# Substitutions in a nanobody against a DUF1798 protein

The target was the DUF1798 domain-containing protein of Peribacillus deserti.

Target sequence: MENRRNRLIQSTEELLELTDQIETIFNQVKEDKQERDFFEEVRPFAEAAKTLTDQWMELALEYVREENPKHIYKEQIEQAGELISTCSVQAFFPSTSLKRFKNQLQSIRYTLQAILLHIKDR

Starting nanobody, numbered sequentially along the chain: QVQLQESGGGLVQAGGSLRLSCAKSGRTSKIITTGWFRQAPGKEREFVAAINTVVGYTNYADSVKGRFTILRDKGMNTAYLQMNSLEPEDTAVYYCAASNEAKITPNTEVFWGQGTQVTVSS

Co-folded model of the target and the binder:
């Protein structure tokens, strides 16, 4: 329904903002090379990110089932969710590979933007 | 940079309520955390509450837990501090703070508002 599409749009835009925060954290940690406190910073951020991602995944998977959008697949949504969870932790560690991490963020953004384009193009 | 504008302070009787607002403007895309600090006469500025701008997890000082609630309105780029059951000891200048880190500490880059006075009378 229209209400479900609006919720998916909002949730997808929130995950794009979360992805930007993950990248900001990564860039800062890479630059200063200081470890962040796991229990005071990493875990609270990652758990909150997972909560938001799980809510998005439920909406996005429902959208794929009901609307059968062209070139948007269940597996892409599941992969994006796993990558966000992984990146939300990896961003806090100076040893995380720059190239691999940026490729993961690009993959996340591609999936999120594809959903927005399909919904808004109707 | 980032500019913060507080509003909503004033005089209130003990047991009363106030709601503070903090509007963010400027280059806000890298702000991860918004929060409130307060400074009573003759005391150090102390942490009150903080909220993550995307995922919305919150932290509170023990002295305000259960009485104060930090909220955000993402559409208006605004954070709120709902203060209930106010006590004379809550009298202070309240400052909005914004940071590009997941936790606001003295050693992080912090943007500050100019403060709003809250006075709680007996």
């Amino acid at each position: 329904m229209e209400n479900r599409r609006n919720r998916l749009i909002q949730s997808t835009e929130e995950l794009l903002e979360l992805t930007d925060q993950i990248e900001t954290i990564f860039n800062q940690v890479k630059e200063d090379k200081q470890e962040r406190d796991f229990f005071e910073e990493v875990r609270p951020f990652a758990e909150a990110a997972k909560t938001l991602t799980d809510q998005w995944m439920e909406l996005a998977l429902e959208y794929v089932r009901e609307e059968n959008p062209k070139h948007i697949y269940k597996e892409q949504i599941e992969q994006a969710g796993e990558l966000i969870s992984t990146c939300s932790v990896q961003a806090f560690f100076p040893s995380t590979s720059l190239k691999r991490f940026k490729n993961q963020l690009q993959s996340i953004r591609y999936t999120l933007q594809a959903i927005l384009l399909h919904i808004k193009d109707r | 940079q980032v500019q913060l504008q507080e509003s909503g302070g004033g005089l209130v009787q003990a047991g009363g309520s106030l709601r503070l607002s903090c509007a963010k403007s400027g280059r806000t895309s890298k702000i991860i955390t918004t929060g409130w600090f307060r400074q009573a006469p003759g005391k150090e500025r102390e942490f009150v509450a903080a909220i993550n701008t995307v995922v919305g997890y919150t932290n509170y000082a023990d002295s305000v837990k259960g009485r104060f609630t930090i909220l955000r309105d993402k559409g208006m780029n605004t954070a709120y501090l709902q203060m209930n059951s106010l006590e004379p000891e809550d009298t202070a200048v309240y400052y909005c703070a914004a940071s590009n880190e997941a936790k606001i500490t003295p050693n992080t880059e912090v943007f500050w508002g100019q403060g709003t006075q809250v006075t709680v009378s007996s």

However plausible they look, all structures and binding effects here were computed, not measured.

## 1. A to V at position 102

The binder's A102, in CDR3, only grazed the target's E41. With valine there, predicted affinity improved over the starting design, and the substitution was kept. V102 packed against target I25, E41 and F92, while binder I32 picked up target T24. The two extra methyl groups probably filled a partly hydrophobic space that alanine had left empty.

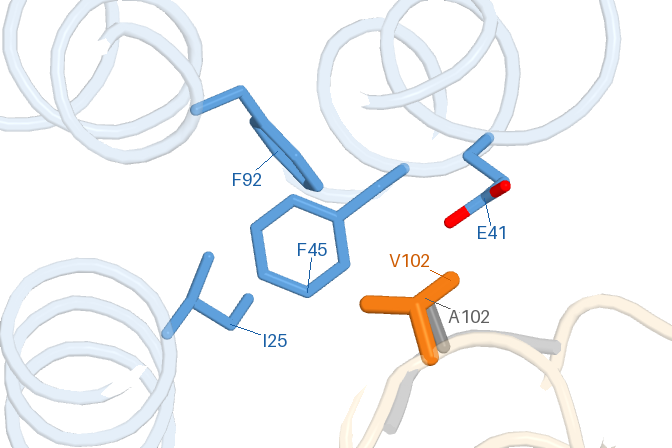
A to V at position 102 near target I25, E41, F45 and F92, with the old side chain gray, the new one orange and target residues blue. Here and below, any dashes link polar atoms that lie close in one sampled model; some don't hold up in repeat predictions, and the text doesn't count them.

## 2. V to L at position 54, V to G at position 55

In CDR2, V54 lay against target E17, L18 and Q21, and V55 against A48. The model rated this mutant a much worse binder than the best design so far. It could not be placed reliably on the target. Leucine may have crowded one site, or glycine emptied the other and loosened the loop.

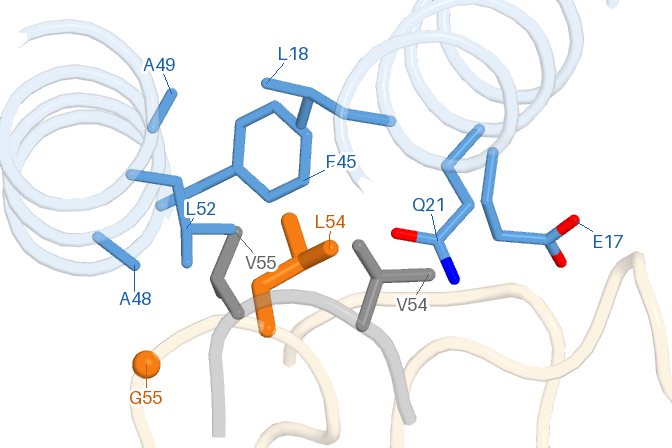
V to L at position 54 and V to G at position 55, with target E17, L18, Q21 and A48.

## 3. I to D at position 32

I32, in CDR1, rested on the target's helical residues Q21, T24 and I25. The aspartate mutant badly underperformed the best design so far in the prediction, and no dependable pose emerged. A short, charged side chain would replace little of isoleucine's packing and be costly to take out of water.

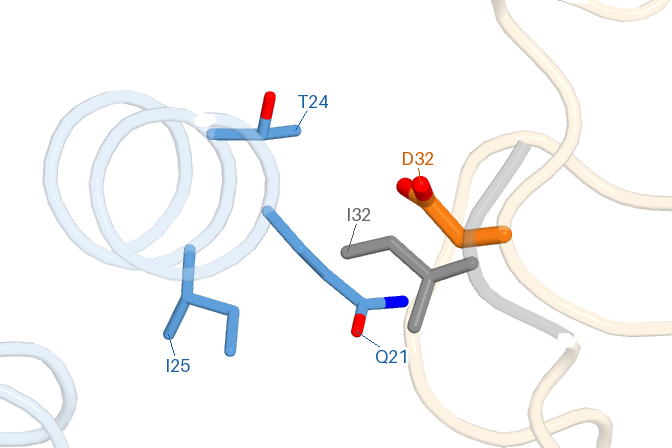
I to D at position 32, beside target Q21, T24 and I25.

## 4. I to R at position 32, K to R at position 103

I32 covered that same patch, while K103 in CDR3 formed a salt bridge with target E40 and leaned on E41. Introducing both arginines sharply lowered predicted affinity and left the binding geometry uncertain. Position 103 kept its charge, which makes the loss of hydrophobic I32 the likelier cause, though the two were not separated.

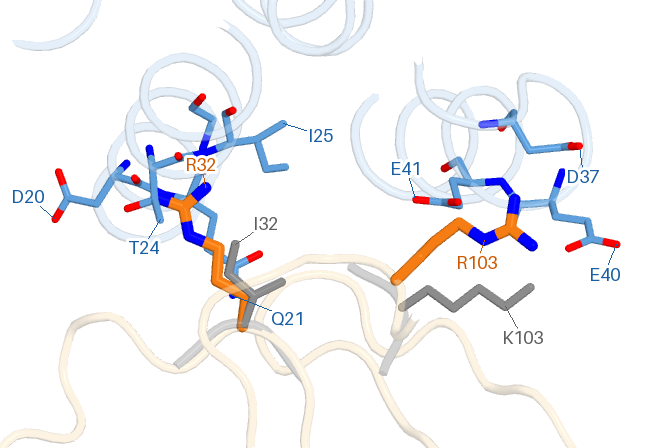
I to R at position 32 and K to R at position 103, overlaid on the earlier design's pose, with target Q21, T24, I25, E40 and E41.

## 5. V to Y at position 55

The binder's V55 sat against the small target residue A48. Tyrosine brought a steep decline in predicted affinity from the best design so far. Without a trustworthy pose the reason is a guess, but a rigid ring with a polar tip may not fit against this helix.

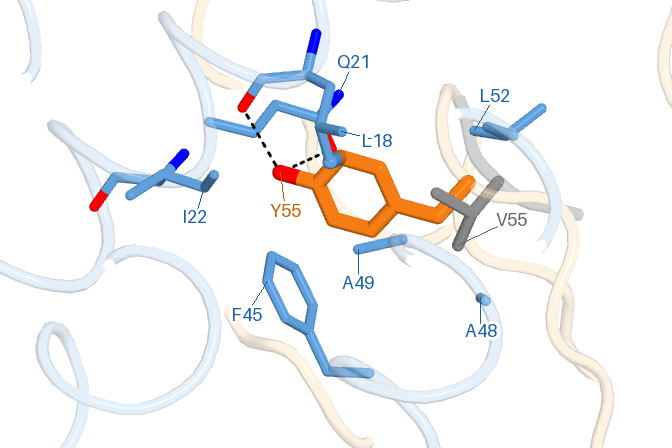
V to Y at position 55, among target L18, F45, A48, A49 and L52.

## 6. Y to L at position 57

Y57, in CDR2, spread across target P44, F45 and A48. The leucine mutant was predicted to be a much better binder and became the best design so far. L57 itself touched only P44, but binder V55 gained target L52 and V102 gained F45. The smaller side chain may have let its neighbors settle closer, even though binder E101 also came near the like-charged target E41.

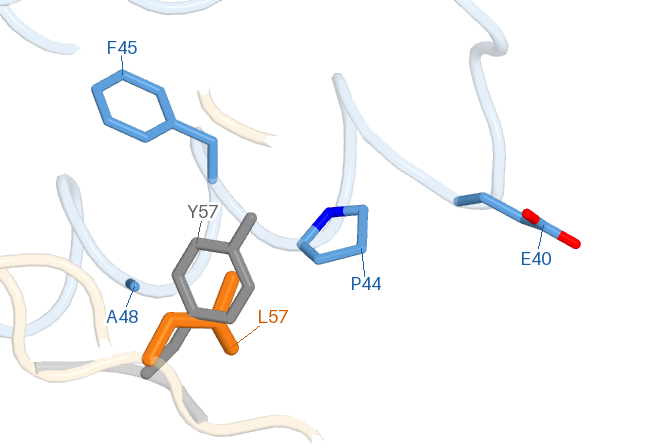
Y to L at position 57, with target P44, F45 and A48.

## 7. V to A at position 54, V to L at position 55

V54 contacted target E17, L18 and Q21, and V55 now nestled among F45, A48, A49 and L52. In the model, this mutant underperformed the best design so far. A54 lost L18, while L55 reached it but gave up A49 and L52. The salt bridge from framework K74 to target E14 also disappeared, as did V102's contact with E41. Trimming position 54 may have shifted how the binder sat, though either substitution could have contributed.

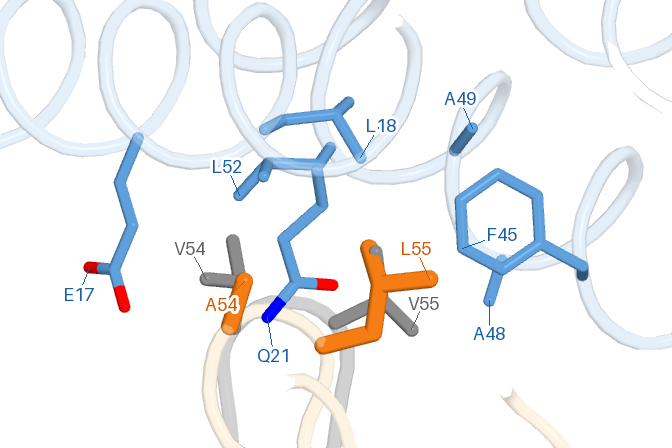
V to A at position 54 and V to L at position 55, with target E17, L18, Q21, F45, A48, A49 and L52.

## 8. T to S at position 53, V to N at position 54

T53 in CDR2 hydrogen-bonded to target Q21, and V54 packed on E17, L18 and Q21. Together the substitutions greatly lowered predicted affinity, and no convincing complex was obtained. Serine retains a hydroxyl, so suspicion falls more on placing a polar amide against L18, although both substitutions removed a β-branch that may have braced the loop.

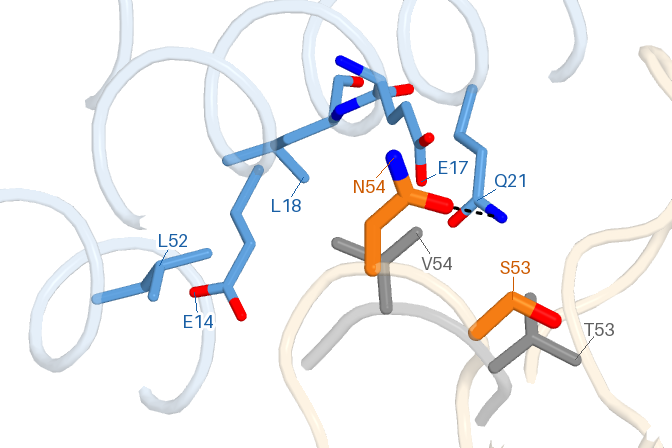
T to S at position 53 and V to N at position 54, near target E17, L18 and Q21.

## 9. N to H at position 100

N100, in CDR3, packed against target Q28 and made both a backbone and a side-chain hydrogen bond with it. Histidine caused a large decline in predicted affinity. H100 still hydrogen-bonded to Q28, but the backbone bond and the packing were gone. The bulkier ring probably disturbed a close fit that the small amide allowed.

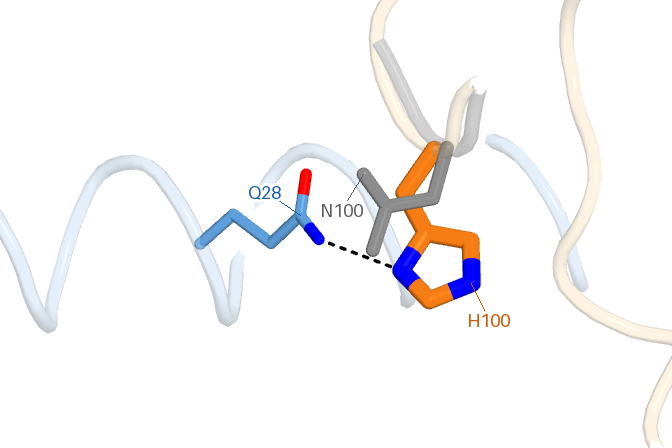
N to H at position 100, next to target Q28.

## 10. E to W at position 101

E101, in CDR3, formed a salt bridge with target R36 but also lay near the acidic D32 and E41. The tryptophan mutant came out as a probably better binder and was carried forward. W101 packed on target I25, Q28, V29, R36, E41 and F92, and hydrogen-bonded to E41. Relief of charge repulsion, along with the added packing, evidently outweighed the lost salt bridge.

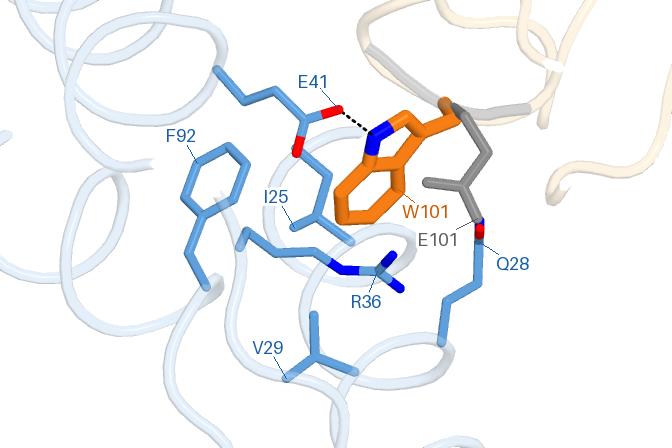
E to W at position 101, amid target I25, Q28, V29, R36, E41 and F92.

## 11. I to T at position 31

I31, in CDR1, made only glancing contact with target Q21. The threonine mutant was predicted to underperform the best design so far. T31 brushed Q21 just as lightly, so the contacts do not explain the loss.

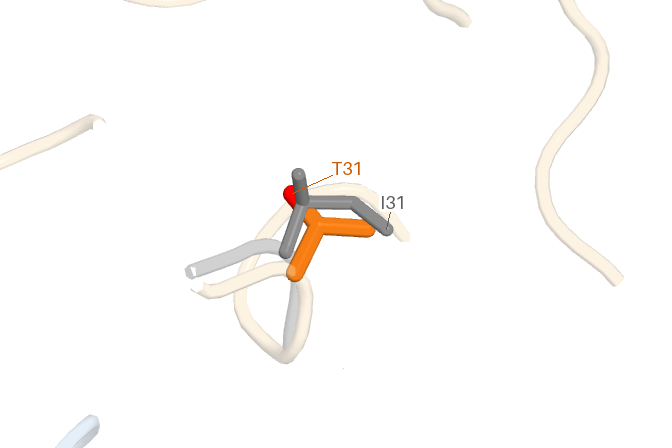
I to T at position 31, with no target residue close enough to be drawn.

## 12. I to Q at position 32, V to N at position 55

I32 lay on target Q21, T24 and I25, and V55 on A48 and L52. Introducing the two amides lowered predicted affinity severely, with no reliable pose. Each put a polar group where a hydrocarbon had packed, so either could have been responsible.

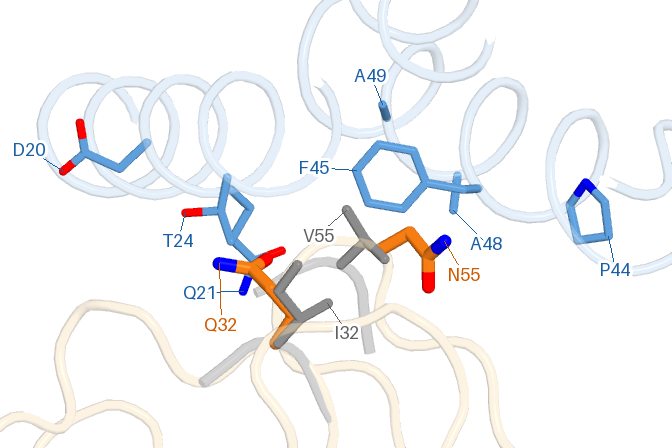
I to Q at position 32 and V to N at position 55, overlaid on the earlier design's pose, with target Q21, T24, F45 and A48.

## 13. V to A at position 54, W to N at position 101

V54 touched target E17, L18 and Q21, while W101 covered the broad patch around I25, V29 and F92. Predicted affinity fell far below that of the best design so far. A54 again lost L18, N101 merely skimmed Q28 and R36, and binder V102 lost E41. Shrinking both side chains presumably removed too much packing.

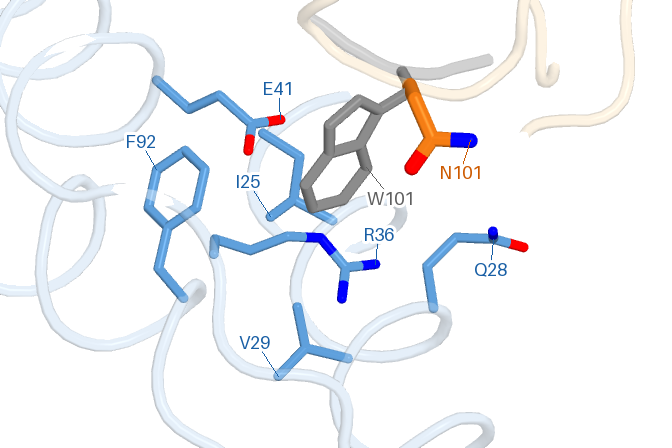
W to N at position 101, with target I25, Q28, V29, R36, E41 and F92.

## 14. V to L at position 55, W to Y at position 101

V55 contacted target A48 and L52, and W101 had its wide footprint and hydrogen bond to E41. This mutant was rated a probably better binder, and both substitutions were kept. L55 packed on target L18, F45, A48, A49 and L52, whereas Y101 retained only Q28 and binder I32 lost I25. Fuller packing at position 55 may have paid for those losses, although neither substitution was tested alone. Leucine had also appeared in mutant 7, which suggests that A54 was the liability there.

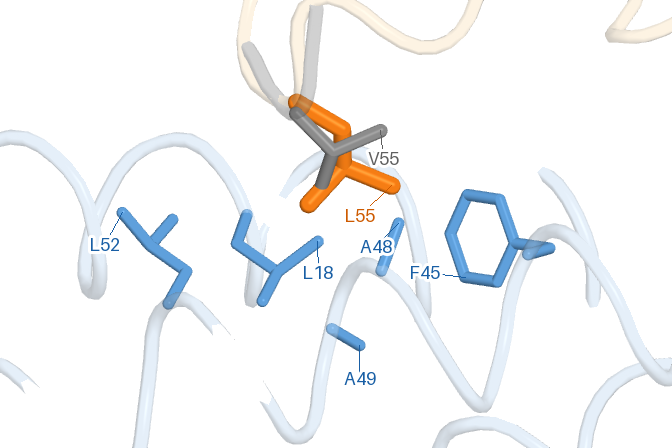
V to L at position 55, among target L18, F45, A48, A49 and L52.

## 15. L to Y at position 57, E to P at position 109

L57 touched only target P44, and E109 in CDR3 had no steady target contact. The mutant outperformed the best design so far in the prediction and replaced it. Y57 regained target F45 and A48, binder K103 gained E41, and V102 lost F45. P109 made no steady contact either, but may have stiffened the loop or helped by removing a negative charge. Since leucine had won in mutant 6, either the preference at position 57 depended on its neighbors or proline supplied the gain.

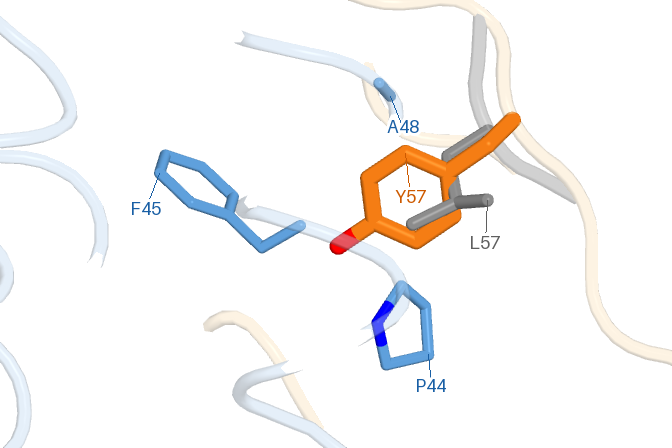
L to Y at position 57, against target P44, F45 and A48.

## 16. I to N at position 32, N to Q at position 100

I32 now packed on target Q21 and T24, and N100 made a backbone hydrogen bond with Q28. Introducing this pair greatly lowered predicted affinity. Q100 preserved the backbone bond, while N32 hydrogen-bonded to Q21 but lost T24. The new bond may have been a poor trade for hydrophobic packing, though the longer Q100 could share the blame.

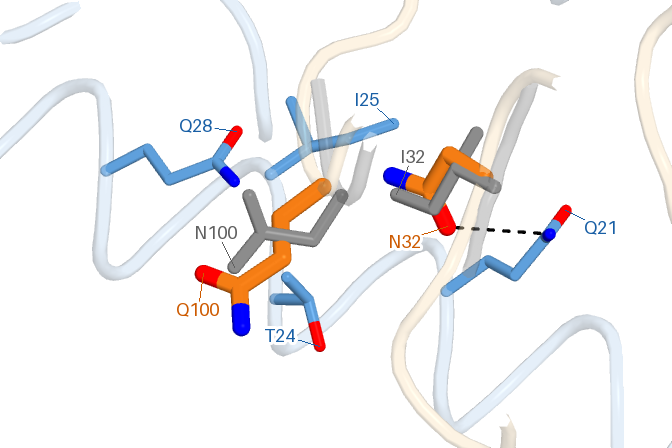
I to N at position 32 and N to Q at position 100, with target Q21, T24, I25 and Q28.

## 17. I to H at position 32

The binder's I32 again started against target Q21 and T24. Histidine produced a marked decline in predicted affinity, far below the best design so far. H32 kept both contacts and added a hydrogen bond to T24, but binder V54 traded target L18 for E14, and V102 gained F45. The polar ring may have displaced the binder, and, like every replacement here, it lacked isoleucine's hydrophobic character.

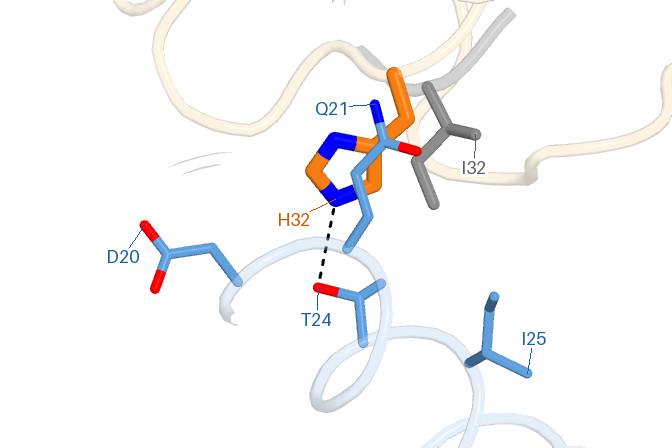
I to H at position 32, beside target Q21, T24 and I25.

## 18. Y to Q at position 57

The restored Y57 lay across target P44, F45 and A48. The glutamine mutant was judged a probably worse binder and was dropped. Q57 touched only P44, while binder V102 regained F45 and K103 lost E41. Leucine had done well with that same lone contact, so glutamine's polarity may have mattered more than its reach.

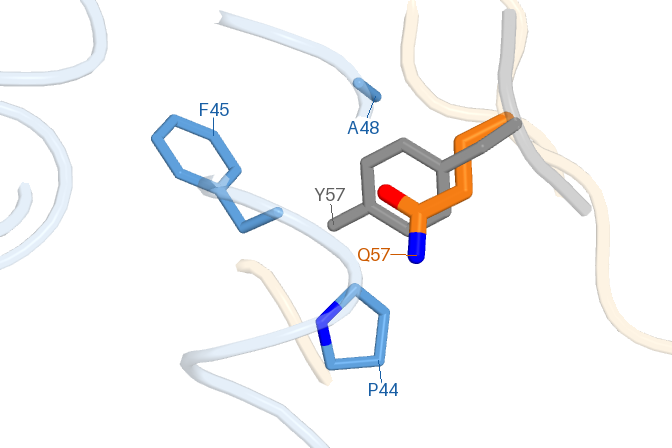
Y to Q at position 57, with target P44, F45 and A48.

## The final design and what the target favors

The best design was mutant 15, with a confidently modelled interface and far better predicted binding than the start. It carried V to L at position 55, E to Y at position 101, A to V at position 102 and E to P at position 109.

Final sequence: QVQLQESGGGLVQAGGSLRLSCAKSGRTSKIITTGWFRQAPGKEREFVAAINTVLGYTNYADSVKGRFTILRDKGMNTAYLQMNSLEPEDTAVYYCAASNYVKITPNTPVFWGQGTQVTVSS

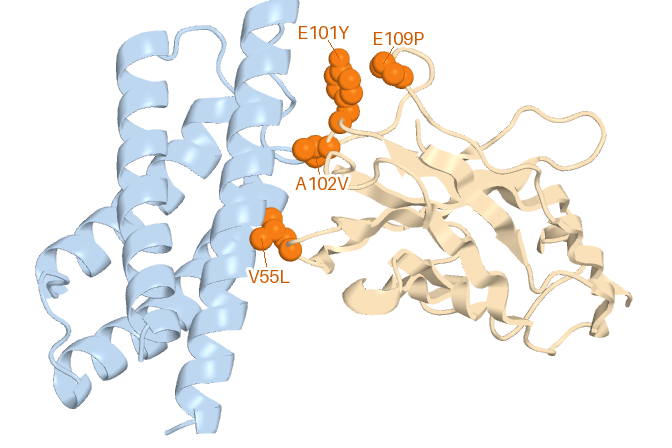
The final complex, with the target pale blue, the binder pale orange and side chains that differ from the start as orange spheres.

The predictions favored well-fitted hydrophobic side chains on the binder: I32 on target Q21 and T24, V54 on L18, L55 among L18, F45, A48, A49 and L52, and V102 on I25 and F92. Position 57, over target P44, took leucine or tyrosine depending on context, and position 101 did best with an uncharged aromatic residue.

Around this packing, the favored designs kept binder N52 and T53 hydrogen-bonded to target Q21, N100 bonded to Q28, and K103 and K74 paired with target glutamates (E40 and, in the final design, E17).

The models argued against polar or charged residues at position 32, even when they added hydrogen bonds, and against tyrosine at 55, histidine at 100, glutamate at 101, glutamine at 57 and threonine at 31. Replacing V54, enlarging N100 to glutamine, or putting glycine or asparagine at 55 also fared poorly, though only in paired substitutions.